# Nanobody substitutions against an SLH domain

Our target was an SLH domain-containing protein from Firmicutes bacterium CAG:137.

Target sequence: MTGTTFCPDEAVTREQAATFLYRYVTEYLGLTPEQSGDLSGYSDSARISAYAREAVAWAVSESFLEGYGDGTLRPRANLTRAQMAKFLTILAQDF

Starting nanobody, numbered sequentially rather than by an antibody scheme: QVQLVESGGGLVQPGRSLRLSCAASGYISSTNLIAWYRQAPGKQRELVASILGKTAKYYADSVKGRFTISRDNGKNTVYLQMNSLKPEDTAVYYCNVRDYNYWGQGTQVTVSS

Structure prediction before any mutation:
Amino acid sequence: MTGTTFCPDEAVTREQAATFLYRYVTEYLGLTPEQSGDLSGYSDSARISAYAREAVAWAVSESFLEGYGDGTLRPRANLTRAQMAKFLTILAQDF
Amino acid sequence: QVQLVESGGGLVQPGRSLRLSCAASGYISSTNLIAWYRQAPGKQRELVASILGKTAKYYADSVKGRFTISRDNGKNTVYLQMNSLKPEDTAVYYCNVRDYNYWGQGTQVTVSS
């Protein structure tokens, strides 16, 4: 699997961020997601990379990643500022 | 800072059930990791269960299959459903945001015949 190392100076796509978060949650935090999201309603779900599909489905189920009004997920687009803030909050839980 | 208050403890017979509540004094984001811990007399506090969002959960081996952690976003509350209680579950139960260094008084659970 090819993932992008998280770097403050590089753009992060929505599917890359979901994958990083999913691995953080499952591997580092030791949590087990009990539900996944249904991606079949998104017209561009086939564009989700194979390595990211499980993570994107989970992130959608949690509303950590939201689809757009035109029925797309845009997995290759960069994160929105709101989504980045959610991800950073999870990663920095030692407040 | 979110303040979390535990309730729902009590004295019950083995095999019975209790439901603990963890009420927050403010908004709890779905991105916060909330956990239940317990501490028996003379023992270290141990992690029992944790939840992030609605679906990502952890359970200690000693409680798997008997305890269920859940979240009610509408009531800003996290629950611990404790079924098939055993004397070994006797402890003060605390809820907390992961690794936050403030602990309330907790809620006492006593399982005894």

Every structure and binding change here came from a model's prediction of the interface, not from measurement.

## Thr31Gln, Leu33Asn and Leu52Val

We began in the binder's CDR1 and CDR2 loops. Thr31 lay against target Phe64, Lys86 and Ile90, Leu33 against target Leu31, and Leu52 against target Leu31 and Phe64.

Carrying these substitutions, the binder was greatly impaired in predicted binding and had no reliable pose. Perhaps the polar or shorter replacements covered these largely nonpolar residues poorly. The starting design remained our template.

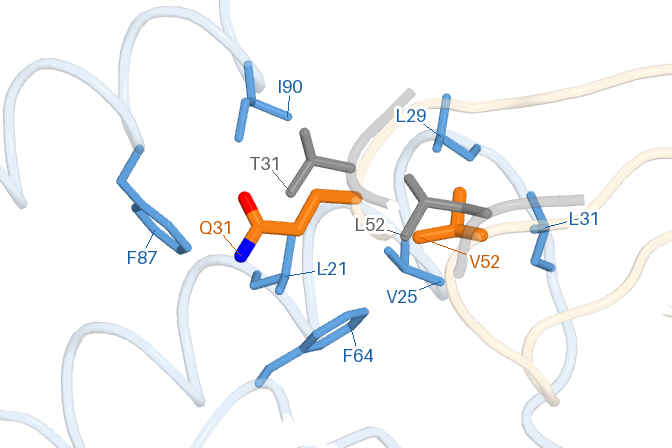
Thr31Gln and Leu52Val near target Leu31, Phe64 and Ile90, with old side chains gray, new ones orange and target residues blue. The close-ups each come from a single predicted structure, whose polar contacts are dashed; a bond that most other predictions lack is treated as absent in the text.

## Asn32Asp, Leu33Ile and Thr55Ser

Binder Asn32 grazed target Gln93, Leu33 rested on target Leu31, and Thr55 hydrogen-bonded to target Glu34 and Glu62.

The predicted effect was favorable, and this became the template. Ser55 kept those bonds and added one to the backbone of target Gln35. Ile33 packed against target Gln93 and Phe95, its backbone bonding to Gln93, while binder Leu52 reached target Val25 and Ile90. Both loops seemed better seated, though no single substitution could take the credit.

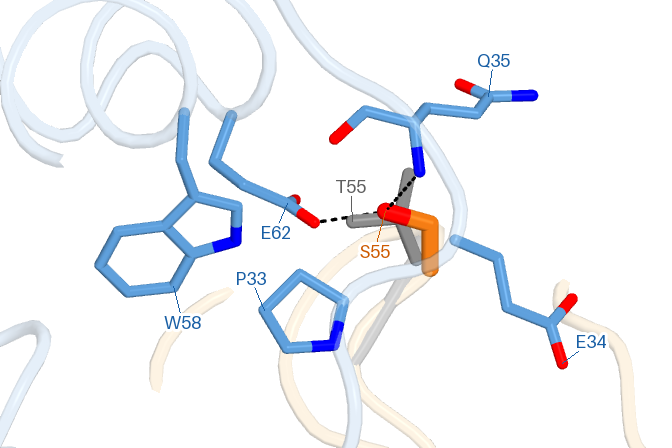
Thr55Ser beside target Glu34, Gln35 and Glu62.

## Tyr59Leu

Tyr59, in the binder's CDR2, only brushed target Glu34.

Against the template, this variant was predicted to be a much weaker binder, with no dependable pose. So faint a contact did not explain the loss; the ring may have supported the nanobody's own structure.

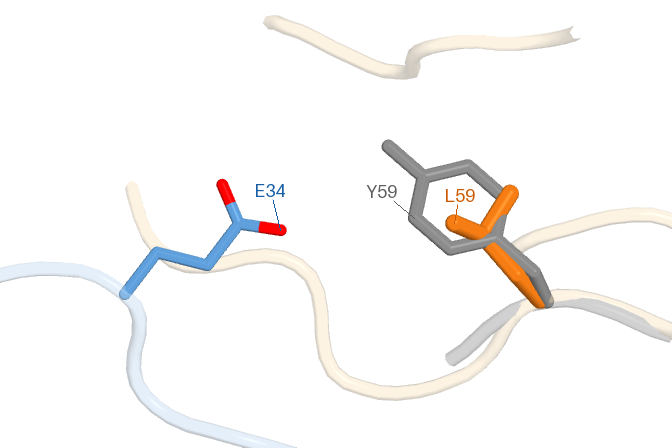
Tyr59Leu, overlaid on the earlier pose, near target Glu34.

## Ala56Val, Tyr58Gln and Asp99Asn

Binder Ala56 rested on target Leu31, Tyr58 skimmed target Gly30 and Leu31, and CDR3's Asp99 bonded to the backbone of target Asp94.

Predicted affinity turned out far lower. The pose shifted, with Val56 meeting target Val25 and Phe95, and binder Leu52 leaving Val25. The new nonpolar contacts apparently did not repay the displacement.

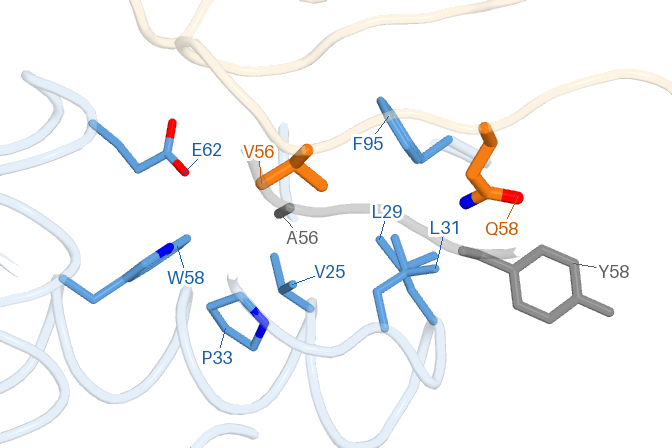
Ala56Val and Tyr58Gln near target Val25, Leu31 and Phe95.

## Ala56Thr

Next, the binder's Ala56, still against target Leu31, changed alone.

Carrying threonine, the binder improved in predicted binding and became the template. Thr56 packed against target Leu31 and Pro33 and hydrogen-bonded to target Trp58 and Glu62. Threonine is about valine's size, but its hydroxyl probably satisfied polar partners that a methyl group could not.

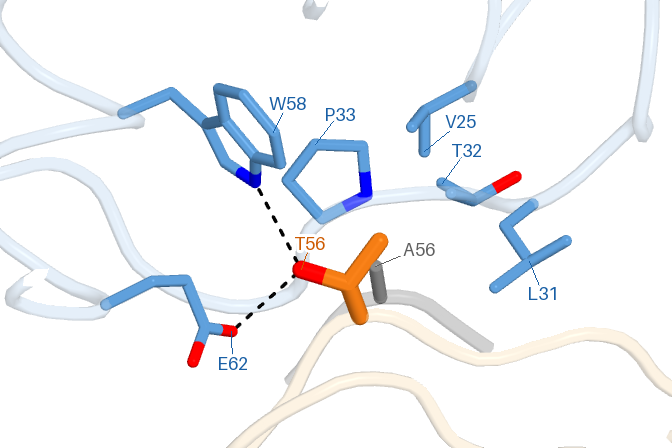
Ala56Thr among target Leu31, Pro33, Trp58 and Glu62.

## Thr56Ile, Asn96Leu and Asp99Phe

Binder Thr56 held those new hydrogen bonds, while Asn96 and Asp99 lightly touched target Phe95 and Asp94, respectively.

The computed effect was strongly unfavorable. Ile56 made broad nonpolar contact, but its hydrogen bonds were gone, and in the shifted pose CDR1 lost its backbone bonds to target Gln93. Extra packing seemed a poor trade for polar anchoring.

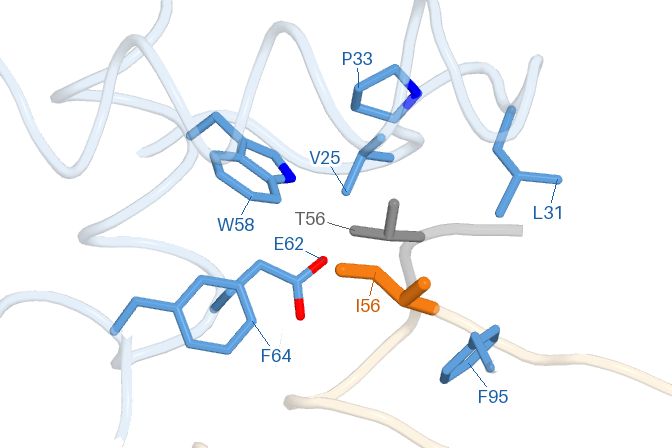
Thr56Ile near target Val25, Trp58, Glu62 and Phe64.

## Asp32Thr, Leu52Tyr, Lys54Asn and Lys57Ser

Binder Asp32 grazed target Gln93, and Leu52 nestled against target Val25, Phe64 and Ile90. Lys54 bonded to target Glu62 and Ser63, and Lys57 formed a salt bridge with target Glu34.

This variant was modelled as much the weaker binder. Tyr52 lay against target Trp58 and Glu62 instead, Asn54 lost Ser63, and Ser57 lost the salt bridge. Any of these could have contributed.

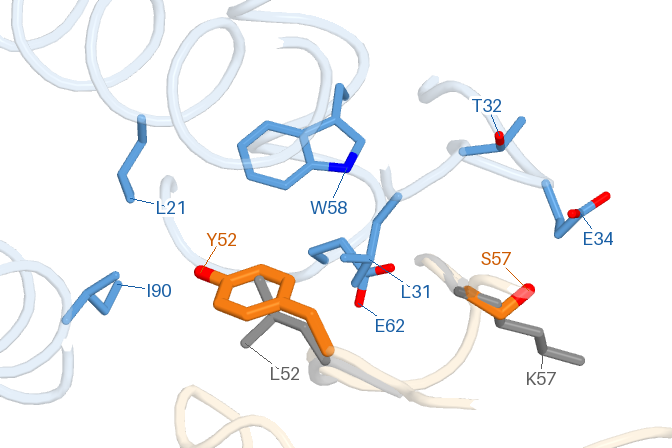
Leu52Tyr and Lys57Ser near target Glu34, Trp58 and Glu62.

## Ala35Leu, Leu52Lys, Tyr59Arg and Arg98Lys

Binder Ala35 and, faintly, Arg98 touched target Phe95. Leu52 occupied its nonpolar patch, and Tyr59 brushed target Glu34.

Predicted affinity came out lower. In a different pose, Arg59 and Lys98 formed salt bridges with target Glu34 and Asp94, respectively, while Leu35 and Lys52 found no lasting contact. A charge at 52 probably suited the patch poorly.

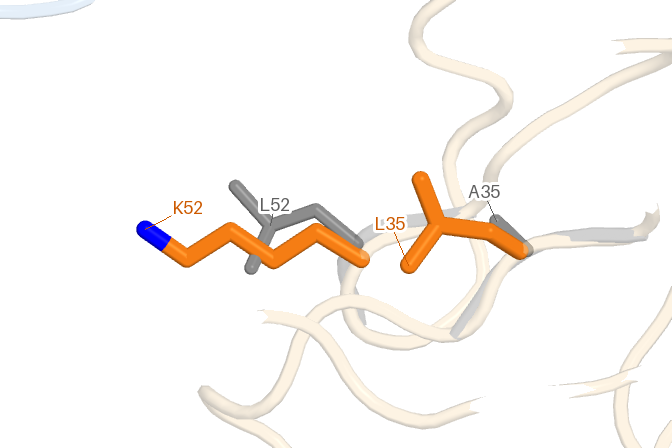
Leu52Lys and Ala35Leu, with the old binder overlaid on the new pose and no target residue close enough to draw.

## Ser30Ile, Lys54Arg, Arg98Val and Asp99Arg

Binder Ser30, Arg98 and Asp99 made only glancing contact with target Phe64, Phe95 and Asp94, respectively. Lys54 bonded to target Glu62 and Ser63.

With these substitutions, predicted binding improved, giving us a new template. Ile30 packed against target Ser63 and Phe64, Val98 against target Gln93 and Phe95, and Arg99 against target Thr89 and Gln93. Arg54 added a bond to the backbone of target Glu62. Together they appeared to fill out the rim while sparing the center.

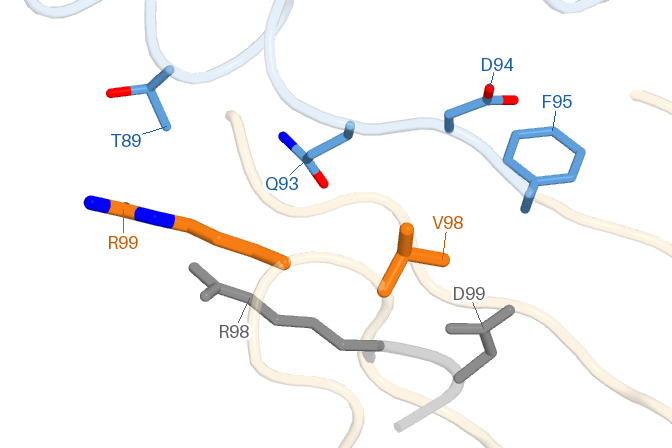
Arg98Val and Asp99Arg beside target Thr89, Gln93 and Phe95.

## Ser50Asp, Leu52Asn, Arg54Thr and Tyr58Trp

In CDR2, binder Ser50 touched target Phe95, Leu52 covered its patch, Arg54 bonded to target Glu62 and Ser63, and Tyr58 rested on target Leu31.

The predicted effect was severely unfavorable, and no credible pose emerged. Placing aspartate and asparagine against nonpolar surface was one plausible cause.

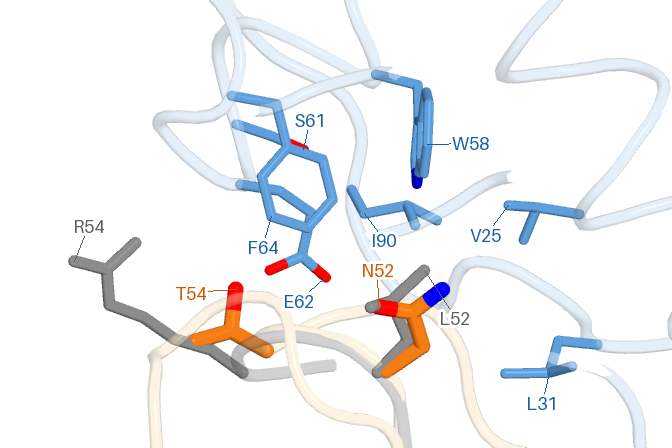
Leu52Asn and Arg54Thr, overlaid on the earlier pose, near target Val25, Glu62 and Phe64.

## Thr31Ser, Ile33Asp, Tyr58Phe and Tyr59Val

Binder Thr31 and Ile33 bonded through their backbones to target Gln93, with Ile33 also against target Phe95. Tyr58 touched target Leu31, and Tyr59 grazed target Glu34.

This variant was expected to bind far more weakly and could not be placed reliably. I would suspect the charge beside Phe95, or the loss of Tyr59, already costly alone.

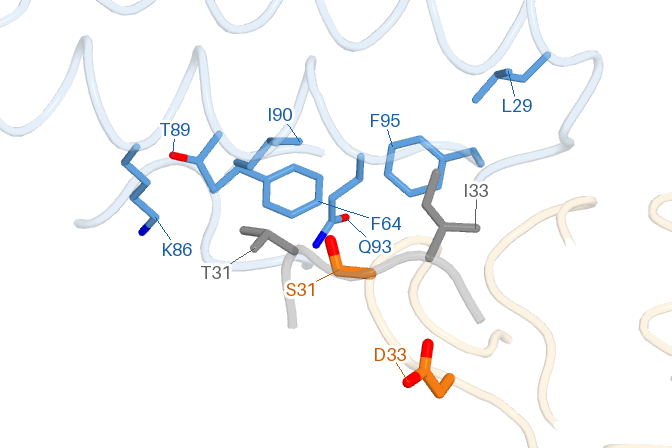
Thr31Ser and Ile33Asp near target Phe64, Gln93 and Phe95.

## Lys57Leu

Binder Lys57 paired backbone to backbone with target Thr32, and its charge met target Glu34.

Computed affinity turned out far lower, with no trustworthy pose. Leucine could in principle keep the backbone bond but not the salt bridge, suggesting that the charge mattered.

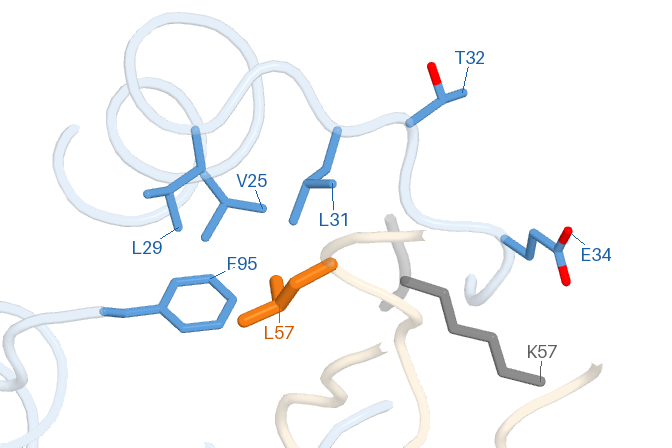
Lys57Leu near target Thr32 and Glu34.

## Ile33Thr, Lys57Gln and Val98Phe

Binder Ile33 and Val98 both lay against target Gln93 and Phe95, while Lys57 paired with target Glu34.

Carrying these substitutions, the binder was badly impaired in predicted binding. Gln57 kept the backbone bond but lacked the salt bridge. Thr33, Phe98 and binder Leu47 and Ser50 all lost their packing on target Phe95. Both losses probably counted.

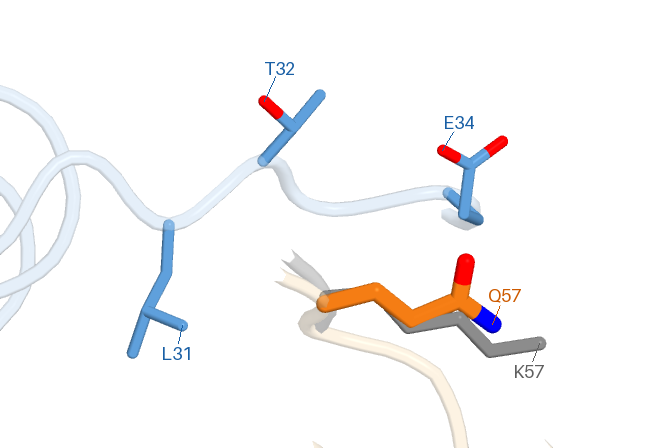
Lys57Gln beside target Thr32 and Glu34.

## Ile33Val, Ser55His and Thr56Asn

Binder Ile33 touched target Gln93 and Phe95. Ser55 and Thr56 both bonded to target Glu62, with Thr56 also against target Pro33.

The modelled effect was unfavorable. Val33 kept its contacts, but His55 lost the side-chain bond to Glu62. Asn56 still bonded to target Trp58 and Glu62, yet lost Pro33 and its own backbone bond. Small hydroxyl side chains seemed to fit better.

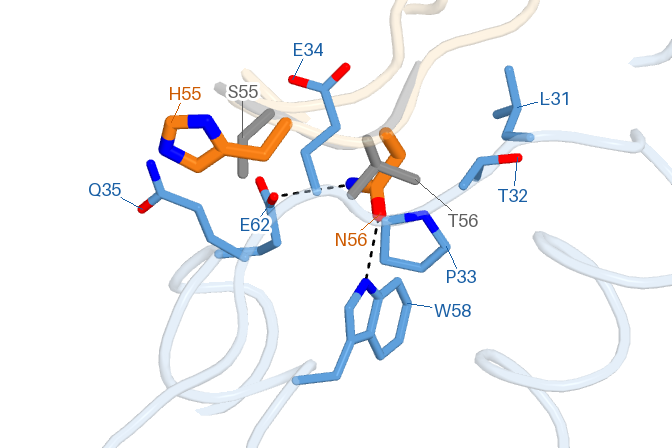
Thr56Asn and Ser55His near target Gln35, Trp58 and Glu62.

## Ile30Ser, Thr31Ala and Arg99Leu

Binder Ile30 and Thr31 shared target Phe64, and Arg99 lay against target Thr89 and Gln93.

This variant was predicted to be neither stronger nor weaker, so the template stayed. Ser30 bonded to target Lys86, Ala31 kept the backbone bond to Gln93 and packed against target Lys86, Thr89 and Ile90, and Leu99 met target Ala92 and Gln93. The new contacts may have offset the old.

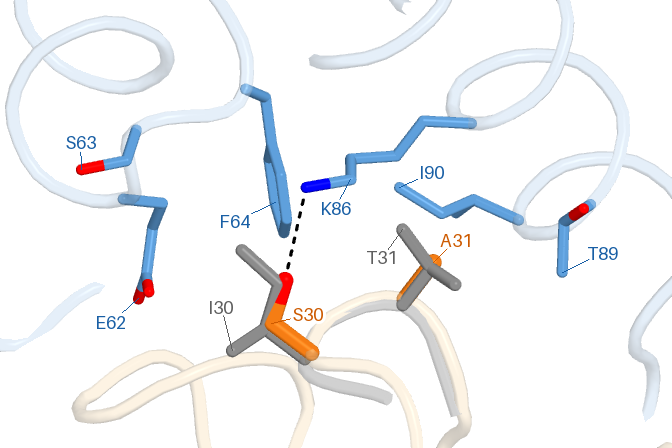
Thr31Ala and Ile30Ser near target Phe64, Lys86 and Ile90.

## Ile33Ser, Leu52Met and Gly53Met

Binder Ile33 touched target Gln93 and Phe95, Leu52 sat on its patch, and Gly53 skimmed target Glu62 and Phe64.

Predicted affinity proved far lower. Ser33 added a bond to Gln93 and both methionines found packing partners, but binder positions 30, 31 and 52 all lost Phe64. The added bulk may have pushed the loops off that ring.

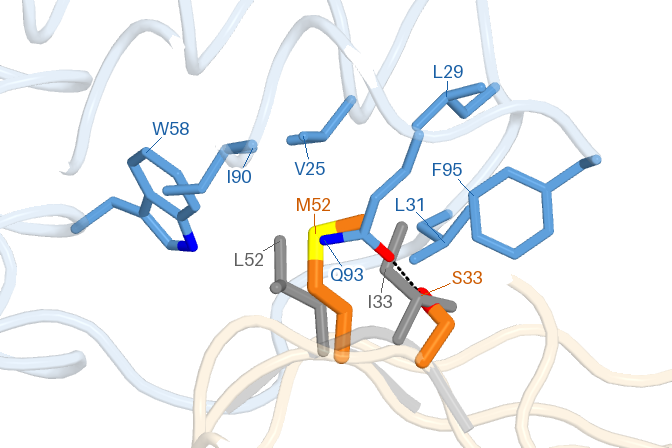
Leu52Met and Ile33Ser near target Val25, Gln93 and Phe95.

## Ser50His, Leu52Asn, Ser55Arg and Lys57Tyr

Binder Ser50 touched target Phe95, Leu52 covered its patch, and Ser55 and Lys57 engaged target Glu62 and Glu34, respectively.

So substituted, the binder was greatly impaired in predicted binding, with no convincing pose. Losing the leucine, hydroxyl and lysine together likely removed too much of CDR2's grip.

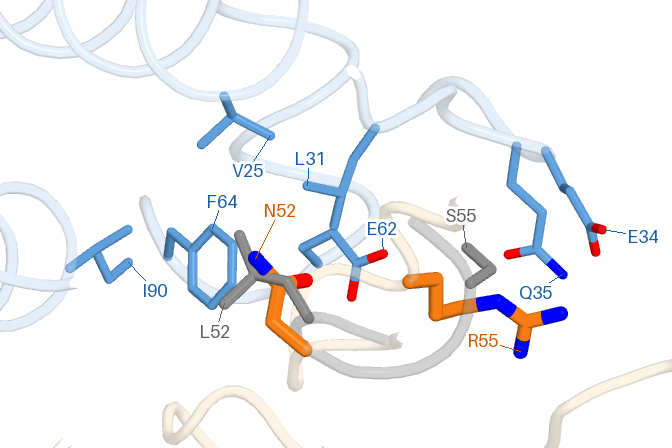
Ser55Arg and Leu52Asn, overlaid on the earlier pose, near target Glu34, Glu62 and Phe64.

## Thr56Ser, Tyr58Asn and Arg99Leu

Binder Thr56 bonded to target Trp58 and Glu62 and, like Tyr58, touched target Leu31. Arg99 lay against target Thr89 and Gln93.

The predicted effect was essentially null, and the template stayed. Ser56 lost its packing but kept the hydrogen bonds, Asn58 still touched Leu31, and Leu99 retained Gln93. The hydroxyl at 56 seemed to matter more than the methyl.

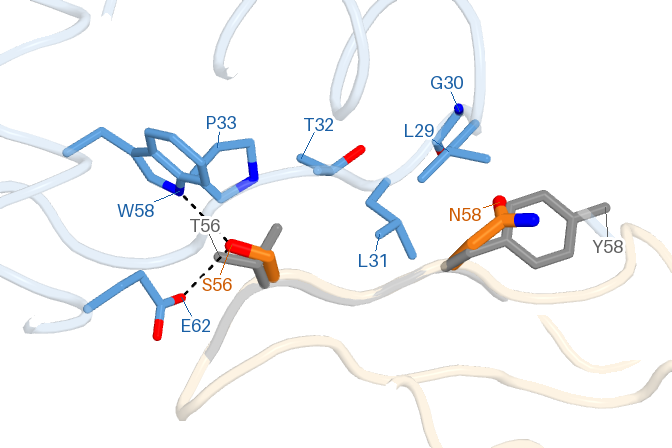
Thr56Ser and Tyr58Asn near target Leu31, Trp58 and Glu62.

## Thr31Leu, Arg54Lys, Ser55Thr and Thr56Val

Binder Thr31 fitted against target Phe64, Lys86 and Ile90, while Arg54, Ser55 and Thr56 all bonded to target Glu62.

This variant was computed to be much the weaker binder and lacked a reliable pose. Lys54 and Thr55 had served in earlier templates, so crowding at 31 or the missing hydroxyl at 56 seemed likelier causes.

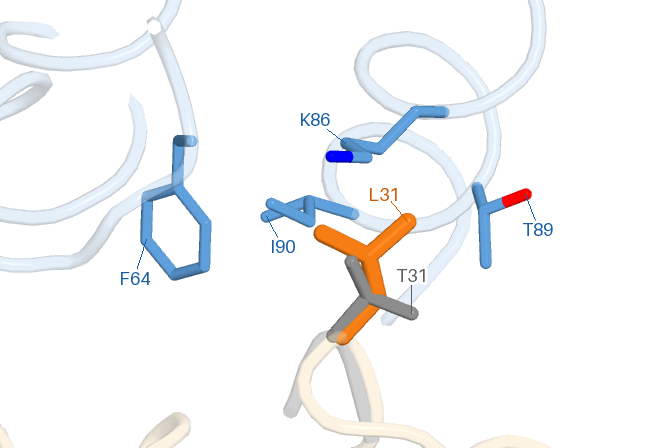
Thr31Leu, overlaid on the earlier pose, near target Phe64, Lys86 and Ile90.

## What this target wants from a binder

Our best design carried Ser30Ile, Asn32Asp, Leu33Ile, Lys54Arg, Thr55Ser, Ala56Thr, Arg98Val and Asp99Arg. It had a confidently modelled interface and was predicted to bind far better than the start.

Final sequence: QVQLVESGGGLVQPGRSLRLSCAASGYISITDIIAWYRQAPGKQRELVASILGRSTKYYADSVKGRFTISRDNGKNTVYLQMNSLKPEDTAVYYCNVVRYNYWGQGTQVTVSS

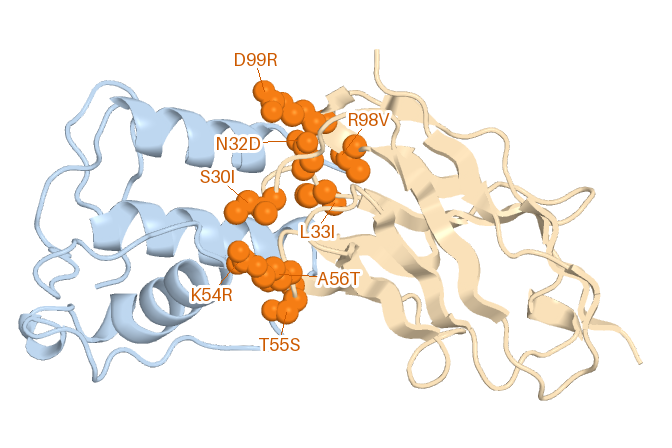
The final complex, with the target pale blue, the binder pale orange and side chains that differ from the start as orange spheres.

So what did the predictions favor? In CDR2, they favored small hydroxyl side chains at 55 and 56 for target Glu62 and Trp58, and lysine at 57 for target Glu34. They also favored leucine at 52 against target Val25, Phe64 and Ile90, although it never changed alone.

Around target Gln93 and Phe95, they favored branched nonpolar residues at binder positions 33 and 98, with a small residue at 31 and CDR1's backbone bonds intact. Positions 30, 58 and 99 appeared more forgiving.

They argued against replacing binder Lys57 or Tyr59, adding bulk at 31 or 53, putting polar groups at 52, or trading the hydroxyl at 56 for more nonpolar contact.